Mutational series of a nanobody against a bacterial DUF985 domain-containing protein

The target was a bacterial DUF985 domain-containing protein.

Target sequence: MNPADVIRALGLKPHPEGGYYAQTFQSPTLLHAPQGLRAASTAIYFLLQRGDFSAWHRVRSDEVWHFYAGEGLELHLLTDEGAYNLVRMGPDVLRGERPQAVVPAGVWQAARPLGDYALVGCTVAPGFDFADFELPTREELQRRFPQHTQSIMAFTR

Starting nanobody, numbered sequentially rather than by an antibody scheme: QWQLVESGGGLVQAGGSLRLSCTASGFTISKAFLGWYRQTAGNEREWVAWITKKGSTNYADSVKGRFTISRDNAKNTVYLQMNSLKPEDTAVYYCAAHISRISKRIDNEYWGQGTPVTVSS

Predicted structure:
Amino acid sequence: MNPADVIRALGLKPHPEGGYYAQTFQSPTLLHAPQGLRAASTAIYFLLQRGDFSAWHRVRSDEVWHFYAGEGLELHLLTDEGAYNLVRMGPDVLRGERPQAVVPAGVWQAARPLGDYALVGCTVAPGFDFADFELPTREELQRRFPQHTQSIMAFTR
Amino acid sequence: QWQLVESGGGLVQAGGSLRLSCTASGFTISKAFLGWYRQTAGNEREWVAWITKKGSTNYADSVKGRFTISRDNAKNTVYLQMNSLKPEDTAVYYCAAHISRISKRIDNEYWGQGTPVTVSS
């Protein structure tokens, strides 16, 4: 499958973190979250191609990644305390892949495809707002997590 | 109406400079995550630079050291200063703002119409 055809078919556009996305849902229901007024939930398609990655970022709501297509994806999680976890996402649950993974609110996340591409959905509840979106520089993260310098270099621009 | 309008594109010789401007109307850029993107014929739009609400900047490897993104919140305008231009920089350049309008039916991103840049060898 050609990733460029998927980008065109789904109307995907570049995301600031890397990759291509389109928002497919924003709930018309509003709620008062701790970070302010938000939609109840949002959903996107998100696509990563070989050679690209989702740079280290965080949001203030829980985010669920849903694997749809491709040869798999690495989802990297980093807490403020410095705990590091890797989730291998994909459809092959018998080989330890998970089609669904949760990034809790405030946890740092990064990702890369394991093959030519990965297509996922991302749902965020309370809904995503760029006011909550943090995308630090390499230098900012290296100062905060010097023990993870190699991963920070791999997933920052 | 919320919109972004780019200007400053044109024809320039390799090694030259251009400054692109993108002015927002209907919303203030001080609350937005802002970026510049470009698209060559037959290819998908690619990221060039972004600037955060706090003023942190970053750039694609292909333009690092040559391009500078900046913003002027008082003029509601974001800029891309492009120096040492190469033929490979030939593209239509788009600015984008990522911001929410919670009080209305929401588009989380706004794009300009694009400004063409041609760099001749």

All structures and binding outcomes were predicted by computer from a modelled interface, and none was measured.

1. F33Y, in CDR1, was predicted to bind more weakly than the starting nanobody, which remained the parent. Phe33 had rested against target Pro16, Phe133 and Leu135. An added hydroxyl may suit that nonpolar patch poorly, but the mutant could not be placed reliably on the target, so its contacts were unknown.

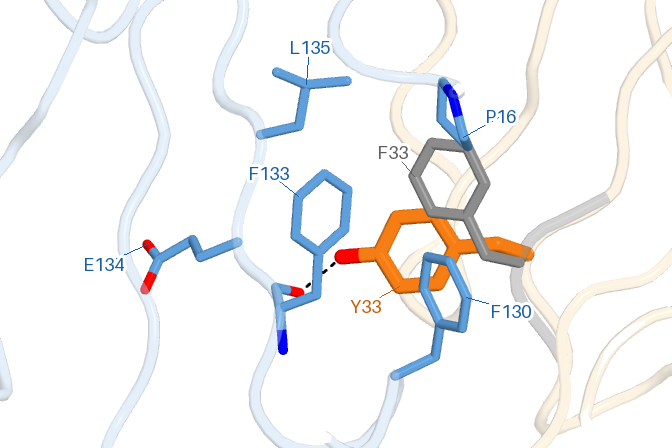
F33Y near target Pro16, Phe130, Phe133, Glu134 and Leu135, with the old side chain in gray, the new one in orange and target residues in blue. Dashes in these pictures mark polar contacts in a single prediction; a bond that most other predictions lack is treated as absent in the text.

2. R101D, in CDR3, was strongly favored by the calculation and became the parent. Arg101 had made no lasting contact, and Asp101 only grazed target Gln26. Binder Arg45 lost contact with target Pro14, and binder Ser100 lost its hydrogen bond to target Asp129. These changes did not explain the gain, which may have reflected altered loop charge or shape.

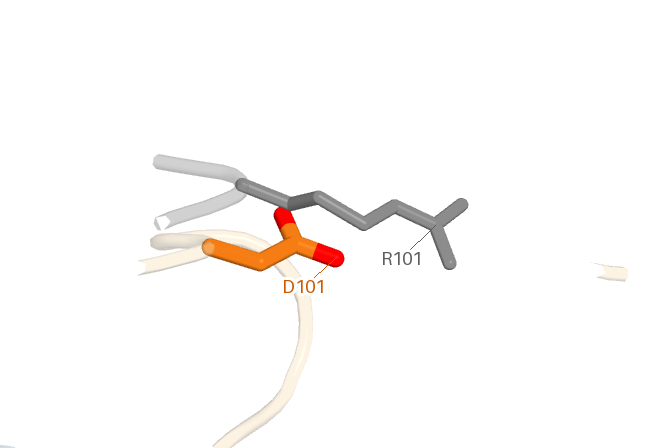
R101D, with no target residue near enough to be drawn.

3. The CDR3 pair H98W and K104N was superior by the score, and both mutations were carried forward. Trp98 kept the histidine's contacts with target Pro16, Tyr21 and Phe130 and added a hydrogen bond to the backbone of target Pro14. Position 104 gave up its backbone hydrogen bond to target Gln26, while binder Arg105 gained one. The larger ring plausibly suited this proline-rich, aromatic surface, but neither mutation was tested alone.

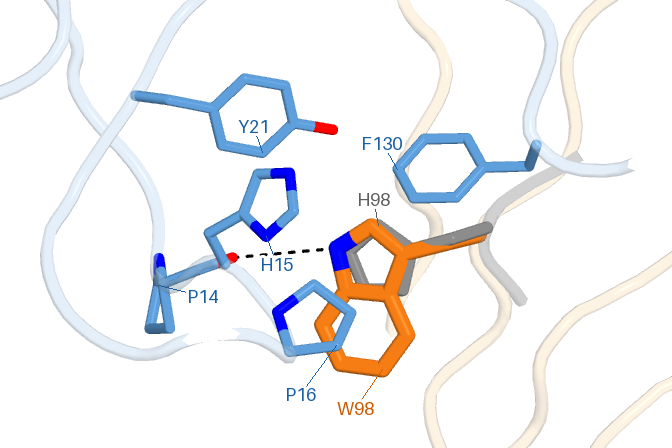
H98W with target Pro14, His15, Pro16, Tyr21 and Phe130.

4. The calculation disfavored W50I, in CDR2, and the parent was kept. Trp50 had lain against target Leu135, whereas Ile50 touched target Pro16. Binder Phe33 lost its own contact with that proline, and binder Ser56 lost a hydrogen bond to target Glu140. The smaller side chain apparently could not replace the broad indole without disturbing its neighbors.

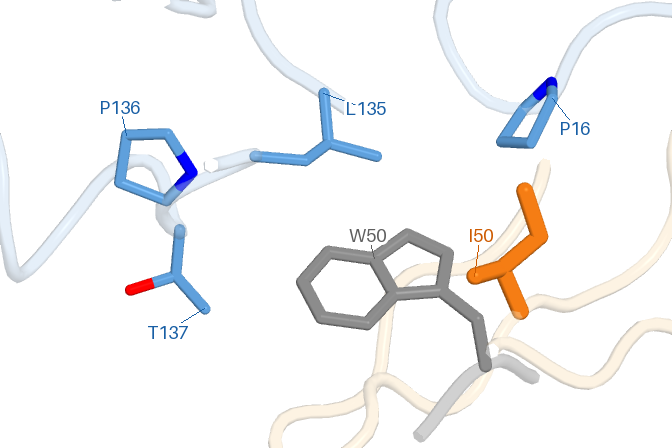
W50I with target Pro16, Leu135, Pro136 and Thr137.

5. E109S, in CDR3, was predicted to bind more tightly and became the parent. Glu109 had touched target Lys13 and hydrogen-bonded to target Tyr21; Ser109 simply sat against that tyrosine. Elsewhere, binder Tyr37 and Asn108 gained packing against target Pro14 and Gln23, respectively, and binder Glu44 formed a hydrogen bond to target Gln49. A shorter side chain may have let the surrounding interface settle, outweighing the lost bond.

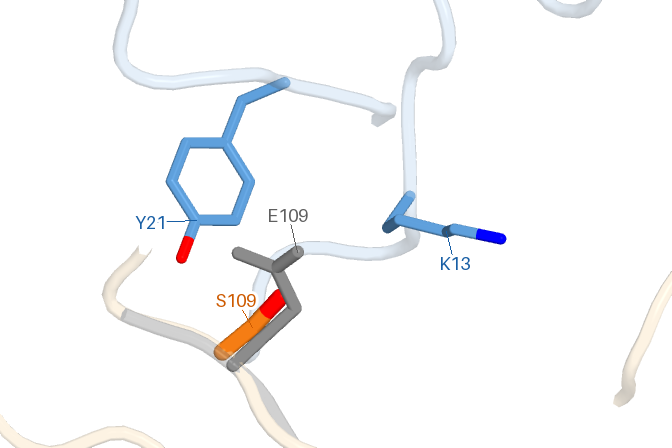
E109S with target Lys13 and Tyr21.

6. I102P, in CDR3, left predicted binding essentially unchanged and was not adopted. Ile102 had contacted target Leu30 and Leu37. Proline instead leaned on target Arg38 and made a backbone hydrogen bond to target Gln26, apparently an even exchange.

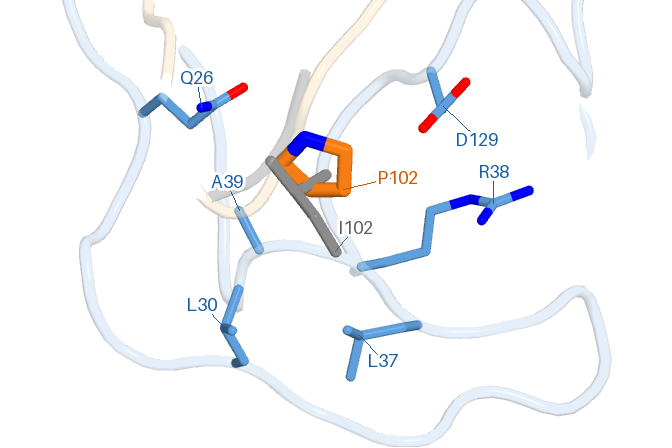
I102P with target Gln26, Leu30, Leu37, Arg38, Ala39 and Asp129.

7. N108D, in CDR3, scored about level with the parent, which was retained. Like asparagine, the similarly shaped aspartate fitted against target Tyr21, Gln23 and Phe130 and hydrogen-bonded to Tyr21. The hydrogen bond to Gln23 disappeared at no evident net cost.

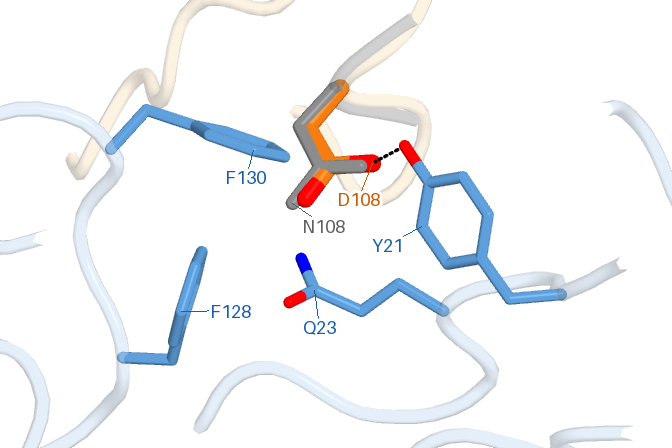
N108D with target Tyr21, Gln23, Phe128 and Phe130.

8. I102Q was inferior by the score and was set aside. Glutamine gave up the contacts with target Leu30 and Leu37 and, unlike proline, found no stable alternative, probably because its polar amide suited the leucines poorly. Binder Trp98 also lost its hydrogen bond to target Pro14, and a new salt bridge between binder Asp107 and target Lys13 did not make up the difference.

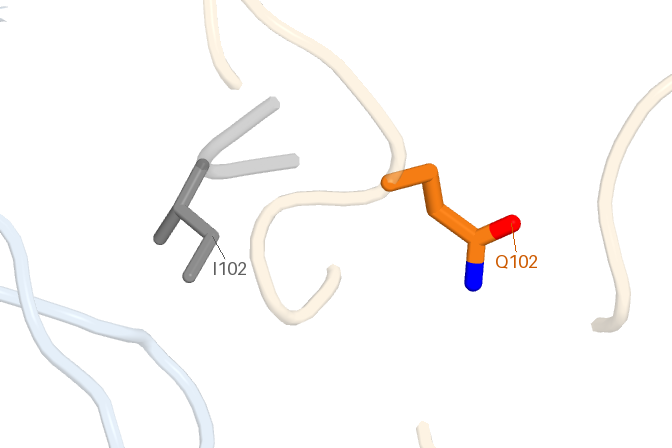
I102Q, with the parent overlaid on the mutant's pose and no target residue near enough to be drawn.

9. F33M in CDR1, combined with N108R in CDR3, was predicted to bind far more weakly, and neither was kept. Met33 still reached target Pro16 and Phe133 but not Leu135. Arg108 left target Tyr21, Gln23 and Phe130 to hydrogen-bond with Gln26 and the Phe128 backbone, while binder Arg105 and Ile106 lost their backbone hydrogen bonds to the target. The long arginine may have displaced the loop, although the two mutations' effects could not be separated.

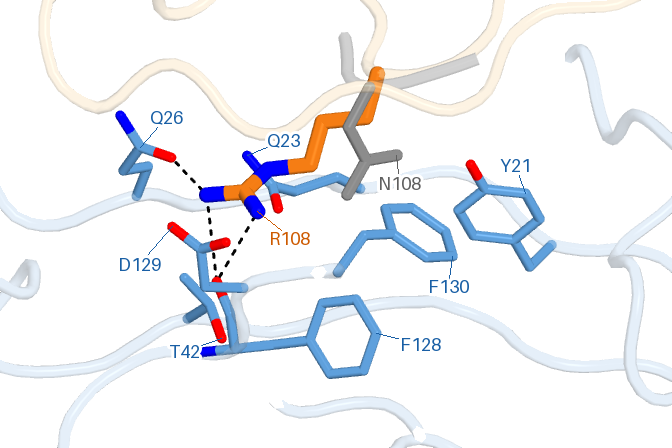
N108R with target Tyr21, Gln23, Gln26, Thr42, Phe128, Asp129 and Phe130.

10. The calculation was indifferent to R105T, in CDR3, so arginine stayed. Both residues hydrogen-bonded to target Gln26 through the backbone, which probably explained why the side chain mattered little.

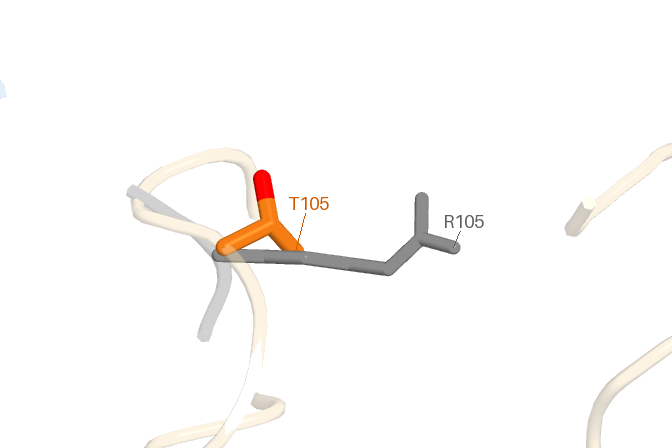
R105T, with no target residue within drawing range.

11. K53Y in CDR2, together with N108V in CDR3, was strongly disfavored by the calculation and was dropped. Tyr53 kept the lysine's contact with target Ala131 and added a hydrogen bond to its backbone. Val108 still touched target Tyr21 and Gln23 but hydrogen-bonded to neither and no longer reached Phe130. Binder Glu44, Ser56 and Arg105 also lost hydrogen bonds to the target. Removing the polar group at position 108 was a plausible cause, but K53Y may have contributed.

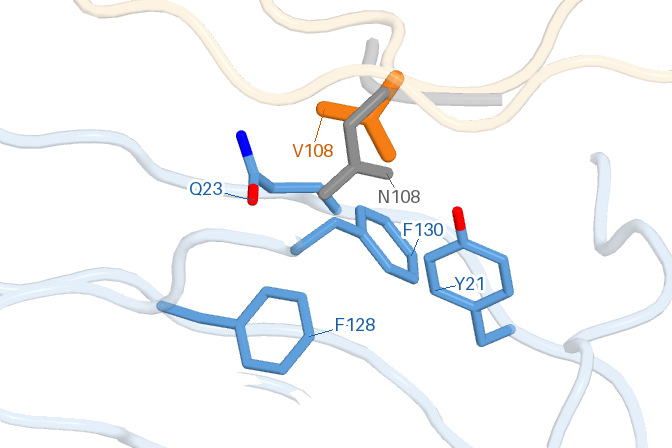
N108V with target Tyr21, Gln23, Phe128 and Phe130.

12. W98Y, in CDR3, was predicted to bind about as tightly as the parent and did not replace it. Tyrosine preserved the hydrogen bond to the target Pro14 backbone and the contacts with Pro16 and Phe130, though not with Tyr21. Binder Trp111 gained contact with target Lys13. Either aromatic hydrogen-bond donor seemed adequate here.

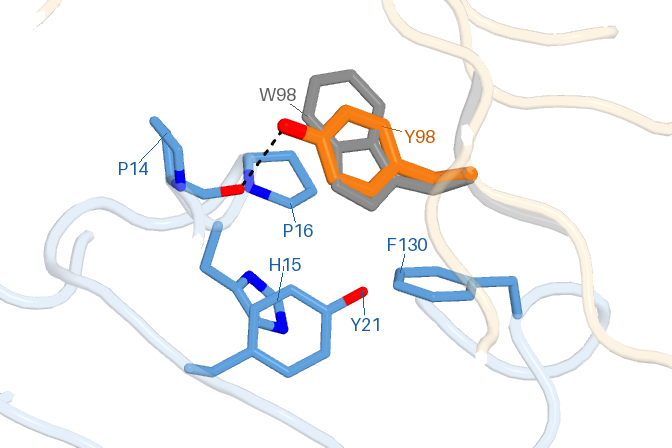
W98Y with target Pro14, His15, Pro16, Tyr21 and Phe130.

13. Pairing S56K in CDR2 with I102V in CDR3 made no clear difference to the score, and the parent stood. Lys56 replaced the serine's hydrogen bond to target Glu140 with a salt bridge. Val102 maintained contact with target Leu30 and Leu37 and also touched Arg38. Each residue appeared to fill its predecessor's role, although offsetting effects remained possible.

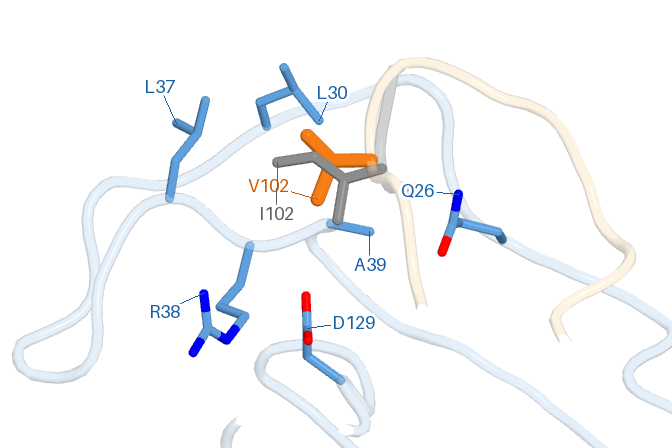
I102V with target Gln26, Leu30, Leu37, Arg38, Ala39 and Asp129.

14. The mutant carrying S100E and S109N, both in CDR3, was far inferior by the score and was discarded. Ser100 had nestled against target Asp129 and hydrogen-bonded to the backbone of target Phe130. Glu100 touched target Phe130 and Ala131 but lost that bond and brought its negative charge close to Asp129. Asn109 kept contact with target Tyr21 and added a hydrogen bond to it. Charge repulsion was a likely contributor, though neither mutation was isolated.

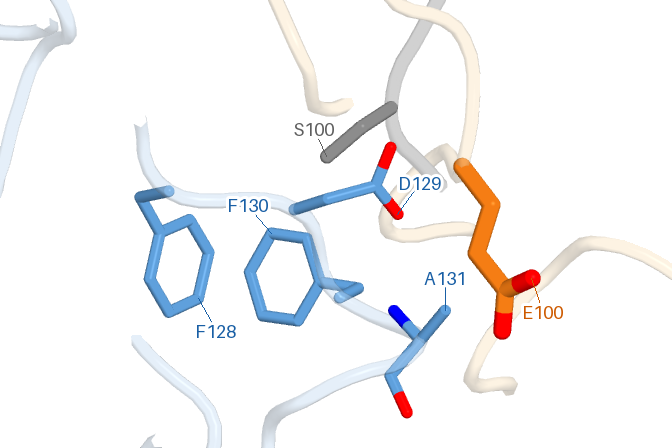
S100E with target Phe128, Asp129, Phe130 and Ala131.

15. S100F was predicted to bind much more weakly, so serine was retained. The ring lay against target Gln26 and Asp129 but offered no hydrogen bond to the Phe130 backbone. Binder Arg105 lost its bond to target Gln26, and binder Ser109 its contact with target Tyr21. Together with the glutamate mutant, this suggested a site suited to a small hydrogen-bonding residue.

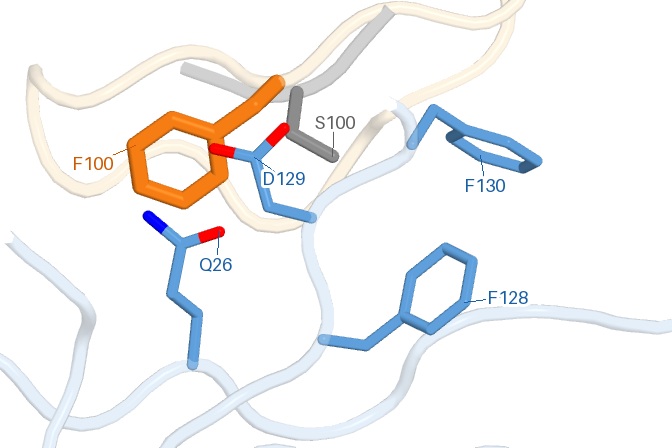
S100F with target Gln26, Phe128, Asp129 and Phe130.

16. I106L, in CDR3, was neither favored nor disfavored by the calculation and was not adopted. Leucine kept the backbone hydrogen bond to target Gln23 and the packing against Gln23 and Thr24. An added contact with target Phe25 brought no apparent benefit.

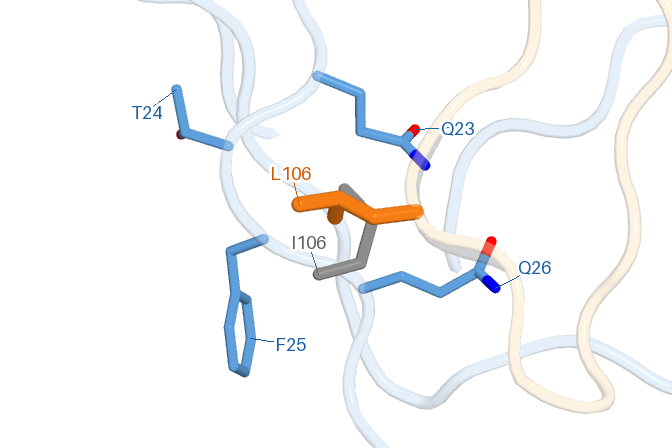
I106L with target Gln23, Thr24, Phe25 and Gln26.

The best design was mutant 5, which carried R101D, H98W, K104N and E109S and was predicted to bind far more tightly than the starting nanobody. Its interface was modelled with confidence.

Final sequence: QWQLVESGGGLVQAGGSLRLSCTASGFTISKAFLGWYRQTAGNEREWVAWITKKGSTNYADSVKGRFTISRDNAKNTVYLQMNSLKPEDTAVYYCAAWISDISNRIDNSYWGQGTPVTVSS

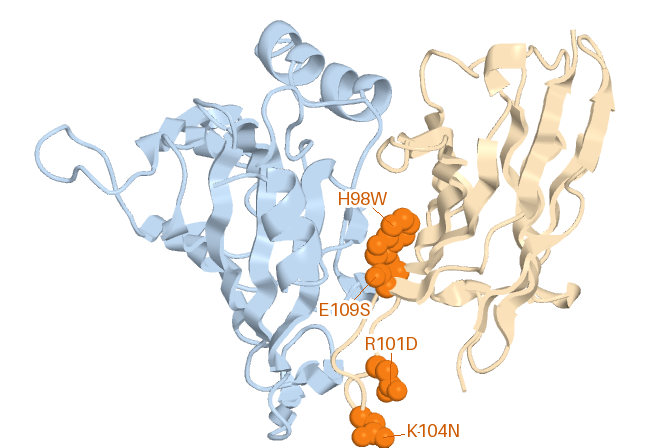
The final complex, with the target in pale blue, the binder in pale orange and the side chains that differ from the start as orange spheres.

Overall, the predictions favored an interface carried largely by CDR3 and supported by the aromatic binder residues Phe33 and Trp50 on the target's nonpolar Pro16, Phe133 and Leu135 patch. Within CDR3, they favored tryptophan or tyrosine at 98 against target Pro16 and Phe130, serine at 100 beside target Asp129, and a nonpolar residue at 102. Asparagine or aspartate at 108 and a small serine at 109 suited the surface around target Tyr21. Aspartate was strongly preferred to arginine at 101, for reasons the contacts left open. Binder positions 105 and 106, which made backbone hydrogen bonds, tolerated the replacements tried.

The calculations argued against tyrosine at 33, isoleucine at 50, bulk at 100 and glutamine at 102. On the less direct evidence of double mutants, they also disfavored a negative charge at 100 and arginine or valine at 108.